# Side-chain replacements in a minibinder against a DUF2513 protein

The target is a DUF2513 domain-containing protein from Sphingomonadaceae.

Target sequence: MKRDMDKVRGVMLALEAKTGPFVLTYDTPSMGGTDDGAETVEYIVLLHSGGFLESTQRNVYRLSWAGHEFLDSVRDPEIWRQTKDGAAKIGSWSITLLGELAKGFLRAKAASLGLPIG

Starting binder: SEEGIKAMRKQVYRLLMEYFGDDPKLDVKDLKEDEVKVRELEDKDGNIVYIVAFKPANKENEIAIFVKPTYTDAEIVDLIRNPENSEPPEITNV

Folding the sequences together gives this model.
């Protein structure tokens, strides 16, 4: 299945905005740019398999710590644009690569603002 | 496949009408077949799993279940009644 990384990011943003966990069987709206609840569920399963969601009980999901860290790295729309452009040049769209690229662009931005970075 | 998706949609729609057409808790009497959404997944072992979602008129959001092609009508009806018993697949990570 081909992933749309804008929908990946969009679903994660929508999950972050929820007051409580996502309940698969009772809370399946379209979200984050998905077309319907079935597509939302497809992205939930994808994100969980990648370690960006955690399940506290069957059919109940929330962002994992890794999911929050990835989302923070790509939250800025300009960083996200740069990250997608970088991924296109490399020819890889793995979520791990996208996270590393986004962190690199964030470090460059921090350096340009005179902020300490490691 | 596209054929598998169409077959699953038709099967679930038939079961909704047959078993839930006048159910007061799950109002689907006016649901159209194309409003039953079906997506196809492949789990980590290569087995096909369908995501099936539909919105009863008396619910705010869609109900979704995971259905395998090997499930019987009775198993699907049971999942529609008890969607919390549906088991999400593990899929291959990127």
């Amino acid at each position: 299945m081909k992933r749309d990384m804008d929908k990946v990011r969009g679903v994660m943003l929508a999950l972050e905005a929820k007051t409580g966990p996502f309940v698969l069987t009772y809370d399946t709206p379209s979200m984050g740019g998905t077309d319907d609840g079935a597509e939302t569920v497809e992205y939930i399963v994808l994100l969980h398999s990648g370690g960006f969601l955690e399940s506290t009980q069957r059919n109940v999901y929330r962002l994992s710590w890794a999911g929050h860290e990835f989302l923070d790295s790509v939250r800025d729309p300009e960083i996200w644009r740069q990250t997608k452009d970088g991924a296109a040049k490399i020819g890889s769209w793995s979520i791990t690569l996208l996270g590393e690229l986004a962190k690199g662009f964030l470090r460059a931005k921090a350096a340009s603002l005179g902020l300490p970075i490691g | 496949s596209e054929e598998g998706i169409k077959a699953m949609r038709k099967q679930v729609y038939r079961l909704l009408m047959e078993y839930f057409g006048d159910d007061p808790k799950l109002d689907v009497k006016d649901l159209k077949e194309d409003e039953v959404k079906v997506r196809e997944l492949e789990d980590k072992d290569g087995n096909i799993v369908y995501i099936v979602a539909f919105k009863p008129a008396n619910k705010e959001n869609e109900i979704a279940i995971f259905v395998k092609p090997t499930y019987t009508d009775a198993e699907i009806v049971d999942l529609i009644r008890n969607p919390e018993n549906s088991e999400p697949p593990e899929i291959t990570n990127v």

Every structure and binding outcome described here is computed, and none has been measured.

## I63→F + I91→R

This pair is predicted to be harmful relative to the starting design, our first template. Binder I91, in a loop, rests against target V45 and L46, whereas arginine keeps only V45, perhaps because a charged side chain suits this hydrophobic patch poorly. On the third strand, F63 reaches target Y26, but neighboring binder E62 loses its backbone hydrogen bond to target T28. Either change could be responsible, and neither is kept.

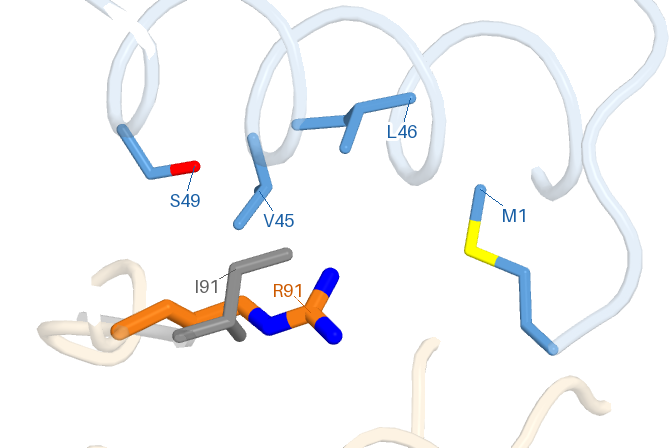
I91→R beside target V45, L46 and S49, with the old side chain gray, the new one orange and target residues blue. Each close-up shows one of several predicted models, with close polar atoms joined by dashes; the description keeps to bonds found in a majority of the models.

## I51→Y + A64→G

The prediction here is very harmful. In the template, I51 on the second strand lies against target helix residues A38, V41 and E42, and binder A64 touches target T28. The variant cannot be placed reliably on the target. Tyrosine may crowd the helix, while glycine may loosen the third strand.

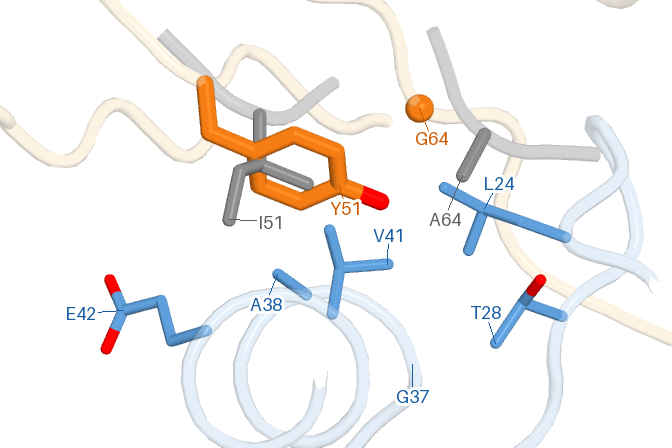
I51→Y + A64→G with target T28, A38, V41 and E42.

## R39→Y + E84→L

Together these are predicted to be strongly harmful. Binder R39, on the first strand, forms salt bridges with target E39 and E42, and binder loop residue E84 hydrogen-bonds to target Y26. Tyrosine lacks the charge and leucine the polar group, which may explain why no dependable binding arrangement emerges.

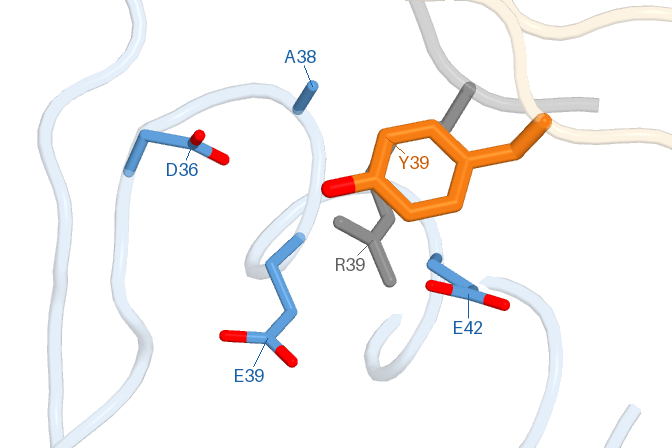
R39→Y near target A38, E39 and E42.

## A53→S + A64→M + E84→W + V94→D

This combination is predicted to be harmful. On the second strand, S53 only grazes target A38, where alanine sits snugly, and W84 keeps contact with target Y26 but loses the hydrogen bond. There are gains: M64 spreads over target Y26, T28, G37, A38 and V41, and D94 pairs with target R3. However, the binder shifts, and its N61 and E62 lose their hold on target P29 and T28. New contacts can come at the expense of existing ones.

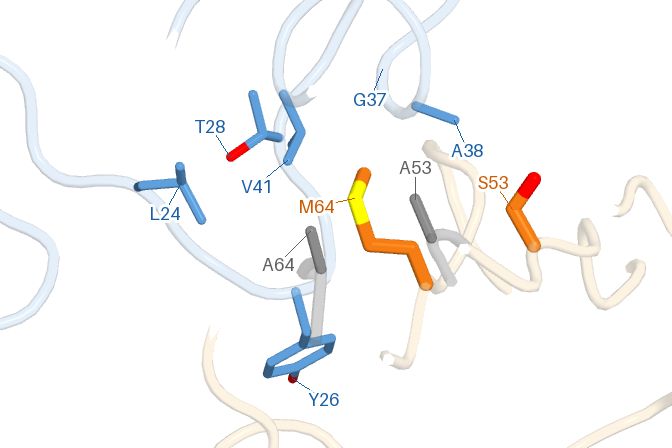
A64→M + A53→S among target Y26, T28, A38 and V41.

## E40→T + L41→F + A64→V + F66→W

These strand replacements are expected to be very harmful. In the template, L41 meets target E42, A64 meets target T28, and F66 covers target L24, V41 and V45, while E40 hardly participates. Enlarging three packed side chains may overfill the interface, although the variant's position is too uncertain to show this.

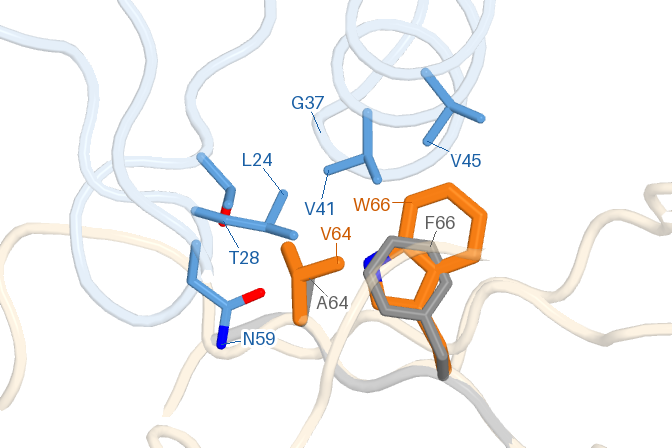
F66→W + A64→V overlaid on the template's pose, with target L24, T28, V41 and V45.

## F66→K + P89→L

A strongly harmful effect is predicted, with no clear docking position. Binder F66 and loop residue P89 both contact target V45. Lysine would bring a charge to this nonpolar surface, and losing proline may make the loop more flexible.

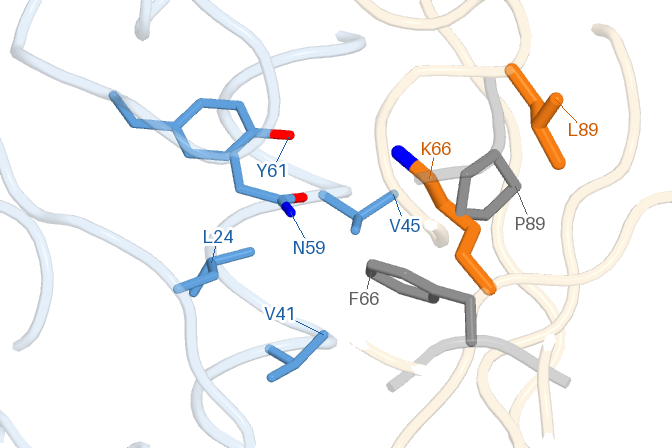
F66→K + P89→L near target L24, V41 and V45.

## N61→D + T92→Y

This pair is predicted to be helpful, and the variant becomes the template. Binder loop residue 61 keeps its contact with target P29 and adds target D27, although that brings two negative charges together. Y92 brushes target S49, where threonine has no lasting contact. Elsewhere, binder A64 gains a backbone hydrogen bond with target T25, and binder P83 reaches target Y26. These indirect gains may matter, since the new side chains explain little themselves.

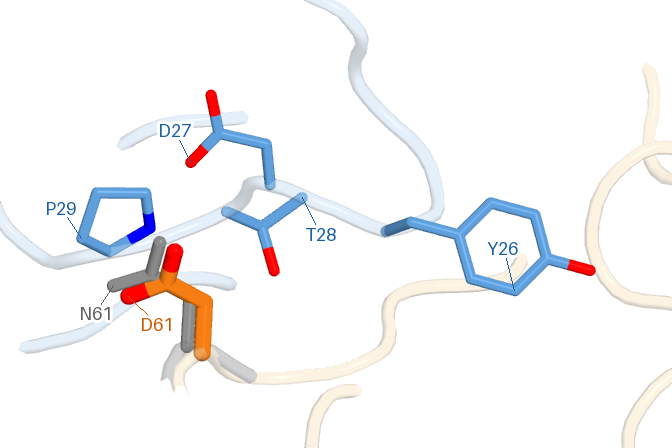
N61→D beside target D27, T28 and P29.

## R39→K + I63→Y + A64→V + I91→Y

Against the new template, this set is predicted to be very harmful. K39 retains the salt bridge to target E42 but loses the one to E39, suggesting that arginine's broad charged group spans the pair better. Y91 only skims target H48 and S49, whereas isoleucine covers V45, L46 and S49. Although binder Y63 and V64 both engage target Y26, the binder moves and loses some packing against the helix.

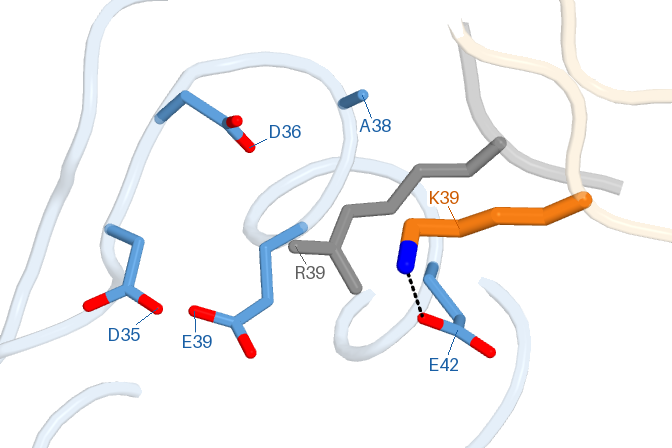
R39→K with target A38, E39 and E42.

## E40→G + I51→R + E62→S + E87→D

The computed effect is severely harmful, and the binder's placement becomes unreliable. R51 would put a long, charged side chain where isoleucine meets target A38 and V41. Shortening binder E62 and E87 could also break their respective links to the backbone of target G37 and the charge of target R58.

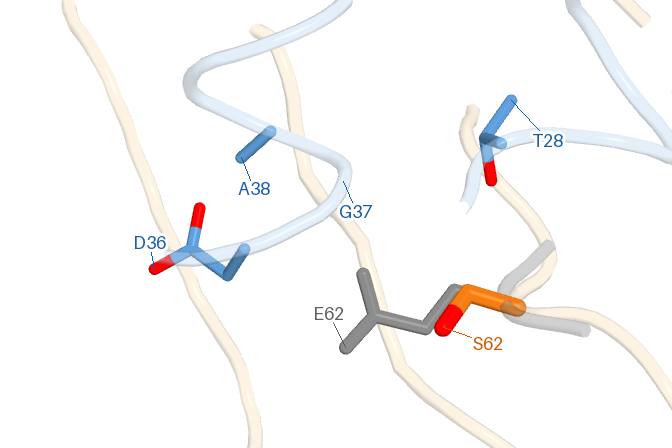
E62→S overlaid on the template's pose, near target T28, D36 and G37.

## E3→K + D61→N + E62→W + A74→D

The computed effect is strongly helpful, and all four replacements enter the template. Restoring binder N61 exchanges a likely repulsion from target D27 for a hydrogen bond. W62 lies against target D36 and G37, hydrogen-bonds to S30 and pairs its backbone with that of T28. A flat ring plausibly fits well over glycine, which has no side chain in the way. Binder helix positions 3 and 74 make no lasting target contact before or after, so the loop pair is the likelier cause, though no replacement is tested alone.

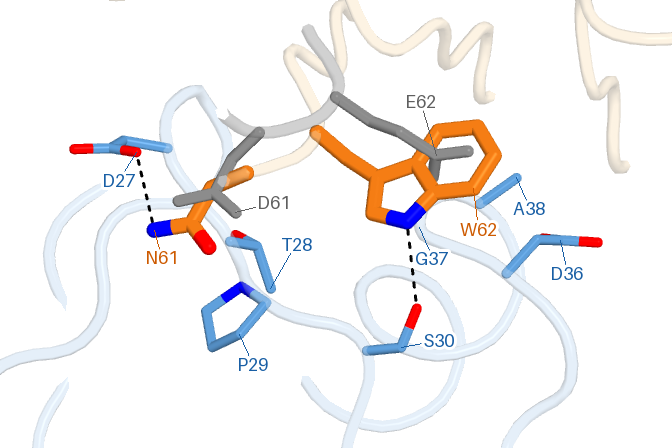
E62→W + D61→N among target D27, T28, S30, D36 and G37.

## A53→R + N93→S

These two are predicted to be very harmful, leaving no well-defined complex. Template A53 sits against target G37 and A38, probably with little room for arginine. Serine may also fall short of target S49 and G50, which binder loop residue N93 touches.

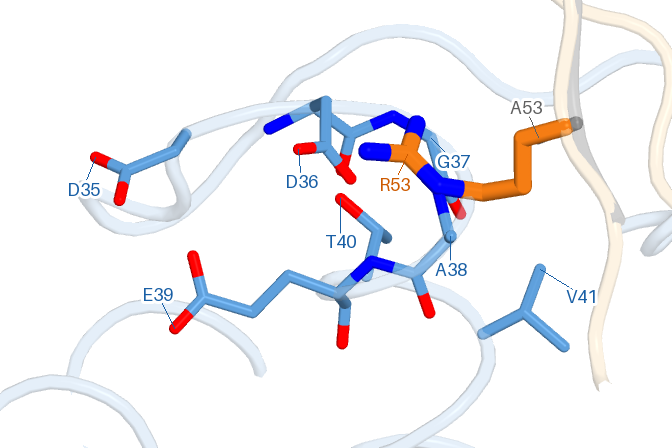
A53→R overlaid on the template's pose, beside target G37 and A38.

## W62→H + A64→S + P83→K + S86→E

Prediction marks this set as severely harmful, with the binder's position unresolved. Histidine offers less surface than W62 for target D36 and G37, and lysine removes the proline ring that meets target Y26. Binder A64 and S86 bond to the target through their backbones, so the effects of their replacements are harder to judge.

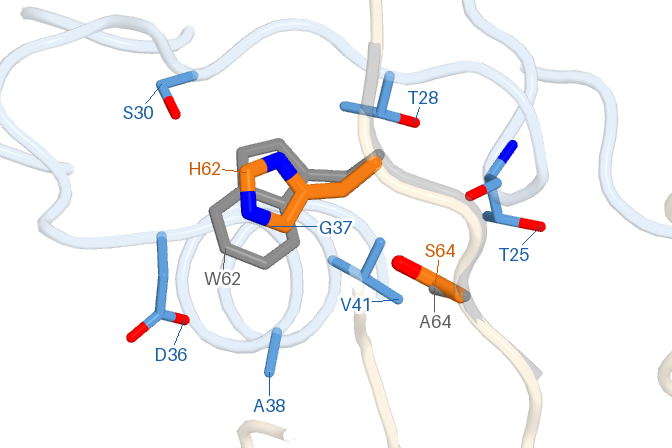
W62→H + A64→S overlaid on the template's pose, with target T25, T28, S30 and D36.

## W62→Q + I63→Q + P83→I + N85→D

The expected result is very harmful. Q62 preserves the backbone pairing with target T28 but loses the hydrogen bond to S30. Binder Q63 and I83 both touch target Y26, while D85 gives up asparagine's backbone bond to target R58. The binder also shifts, suggesting that these loops help set its orientation.

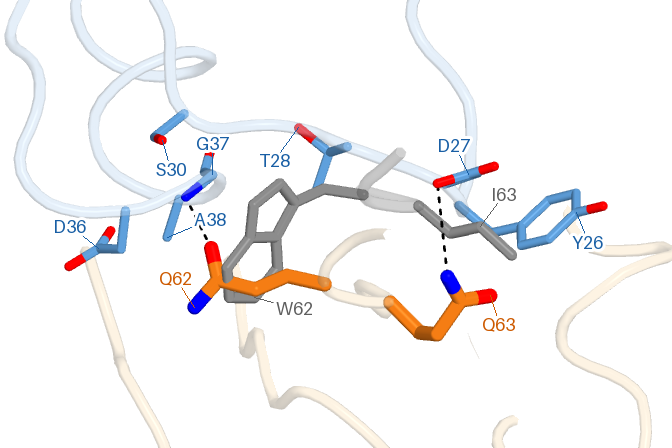
W62→Q + I63→Q near target Y26, T28, S30 and D36.

## A53→I + P83→A

This pairing is predicted to be strongly harmful and yields no trustworthy placement. Branched isoleucine may crowd target G37 and A38, while alanine offers target Y26 less surface than proline does. Serine, arginine and isoleucine at binder position 53 all appear in poorer variants, consistent with a tight site, though each comes with other changes.

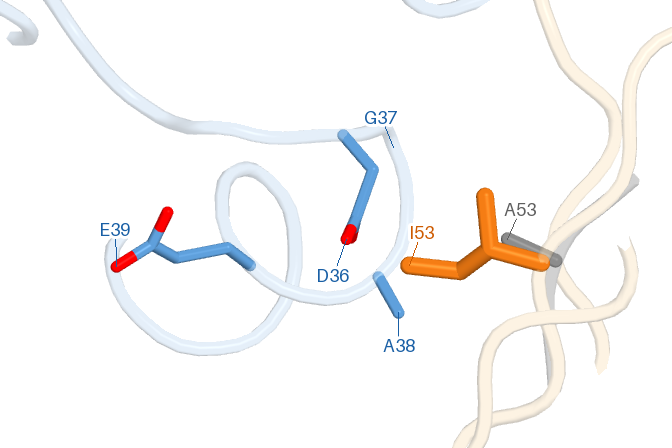
A53→I overlaid on the template's pose, against target G37 and A38.

## W62→N + I91→P

These replacements are computed to be very harmful. N62 contacts target T28 but lacks tryptophan's interactions with S30, D36 and G37. P91 keeps target V45 and S49 and adds L46, although nearby binder N93 loses S49. The contacts point more toward the missing tryptophan, but proline could also strain its loop.

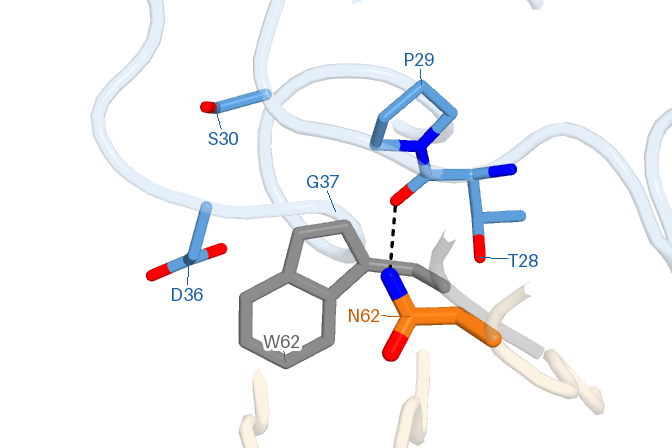
W62→N with target T28, S30, D36 and G37.

## K37→L + R39→T + I51→L + E84→K

A severely harmful outcome is predicted, without a reliable bound structure. Template K37 and R39 face the acidic target residues D36, E39 and E42, and both positive charges disappear. Leucine also alters the shape that binder I51 presents to the helix, and K84 reverses a charge beside target Y26.

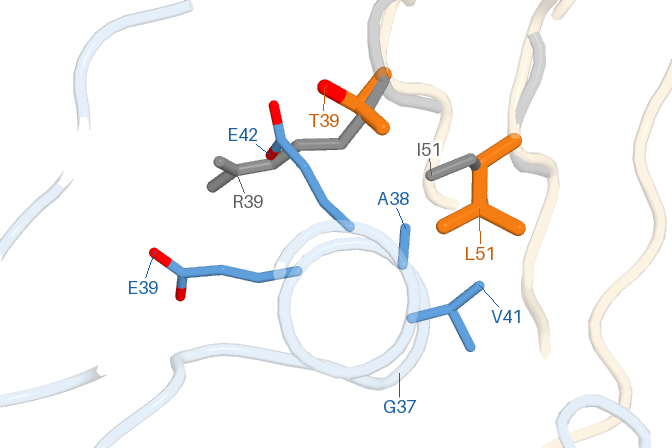
I51→L + R39→T overlaid on the template's pose, near target A38, E39, V41 and E42.

## L41→W + I51→F + I91→F + N93→W

This aromatic set is predicted to be very harmful. The template's four smaller side chains follow the target helix from A38 to G50. Large rings may hold the two surfaces apart, but the variant has no dependable geometry in which to check that.

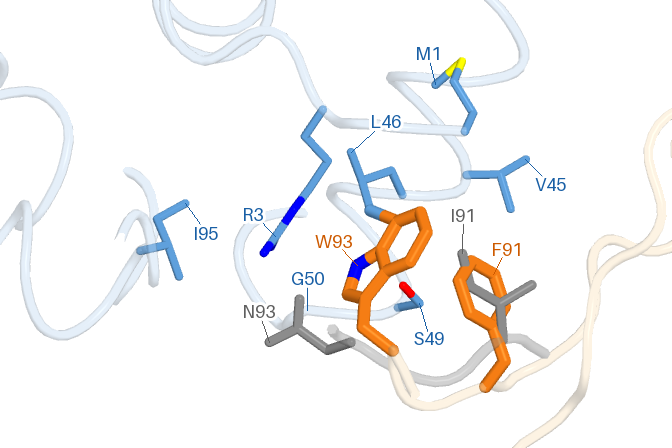
N93→W + I91→F beside target V45, L46, S49 and G50.

## N61→K + P83→V + S86→Q + E87→Y

These loop replacements are expected to be strongly harmful, and the docking is uncertain. They remove the asparagine that hydrogen-bonds to target D27 and the glutamate that forms a salt bridge with target R58. Lysine might seem a natural partner for D27, but any attraction does not rescue this combination.

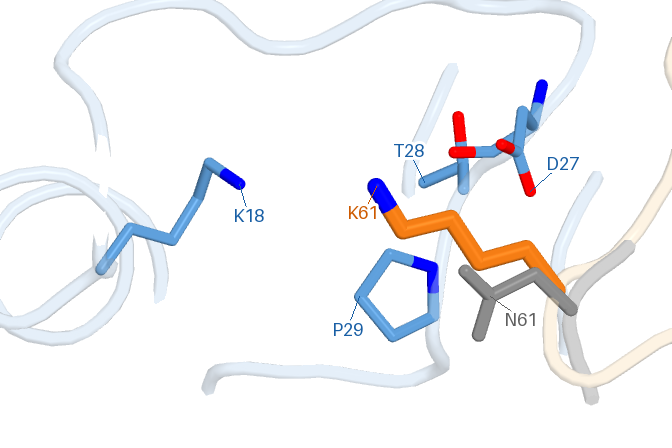
N61→K overlaid on the template's pose, with target D27, T28 and P29.

## The resulting design: E3→K + E62→W + A74→D + T92→Y

The best design is the template produced by E3→K + D61→N + E62→W + A74→D. It inherits Y92, and position 61 is back to its original asparagine. It is predicted to be far better than the start, with a confidently modelled interface.

Final binder: SEKGIKAMRKQVYRLLMEYFGDDPKLDVKDLKEDEVKVRELEDKDGNIVYIVAFKPANKENWIAIFVKPTYTDDEIVDLIRNPENSEPPEIYNV

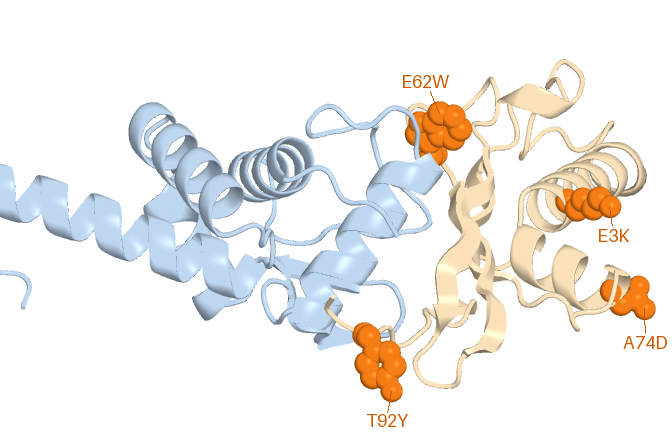
The whole final complex, with the target pale blue, the binder pale orange and side chains that differ from the start as orange spheres.

## What this target wants from a binder

Because every variant combines replacements, preferences at single positions are inferences. Along the target helix, the predictions favor a small A53 opposite target G37 and A38, and hydrophobic L41, I51, F66 and I91 around target V41 and V45. Binder R39 supplies a positive group spanning target E39 and E42, while binder K37 and N93 contact the two ends of this surface.

At the target loops, the predictions favor neutral, hydrogen-bonding N61 beside target D27, together with the broad ring of W62 over target D36 and G37. Binder A64 pairs through its backbone with target T25. Binder P83 and E84 rest against target Y26, acidic E87 complements target R58, and the binder backbone from 84 to 86 bonds to target R58 and N59.

The predictions disfavor combinations that add bulk to the closely packed strands, put charges at binder positions 51, 66 or 91, or give up R39 or W62. Extra contacts appear to offer little when they displace those already holding the binder in position.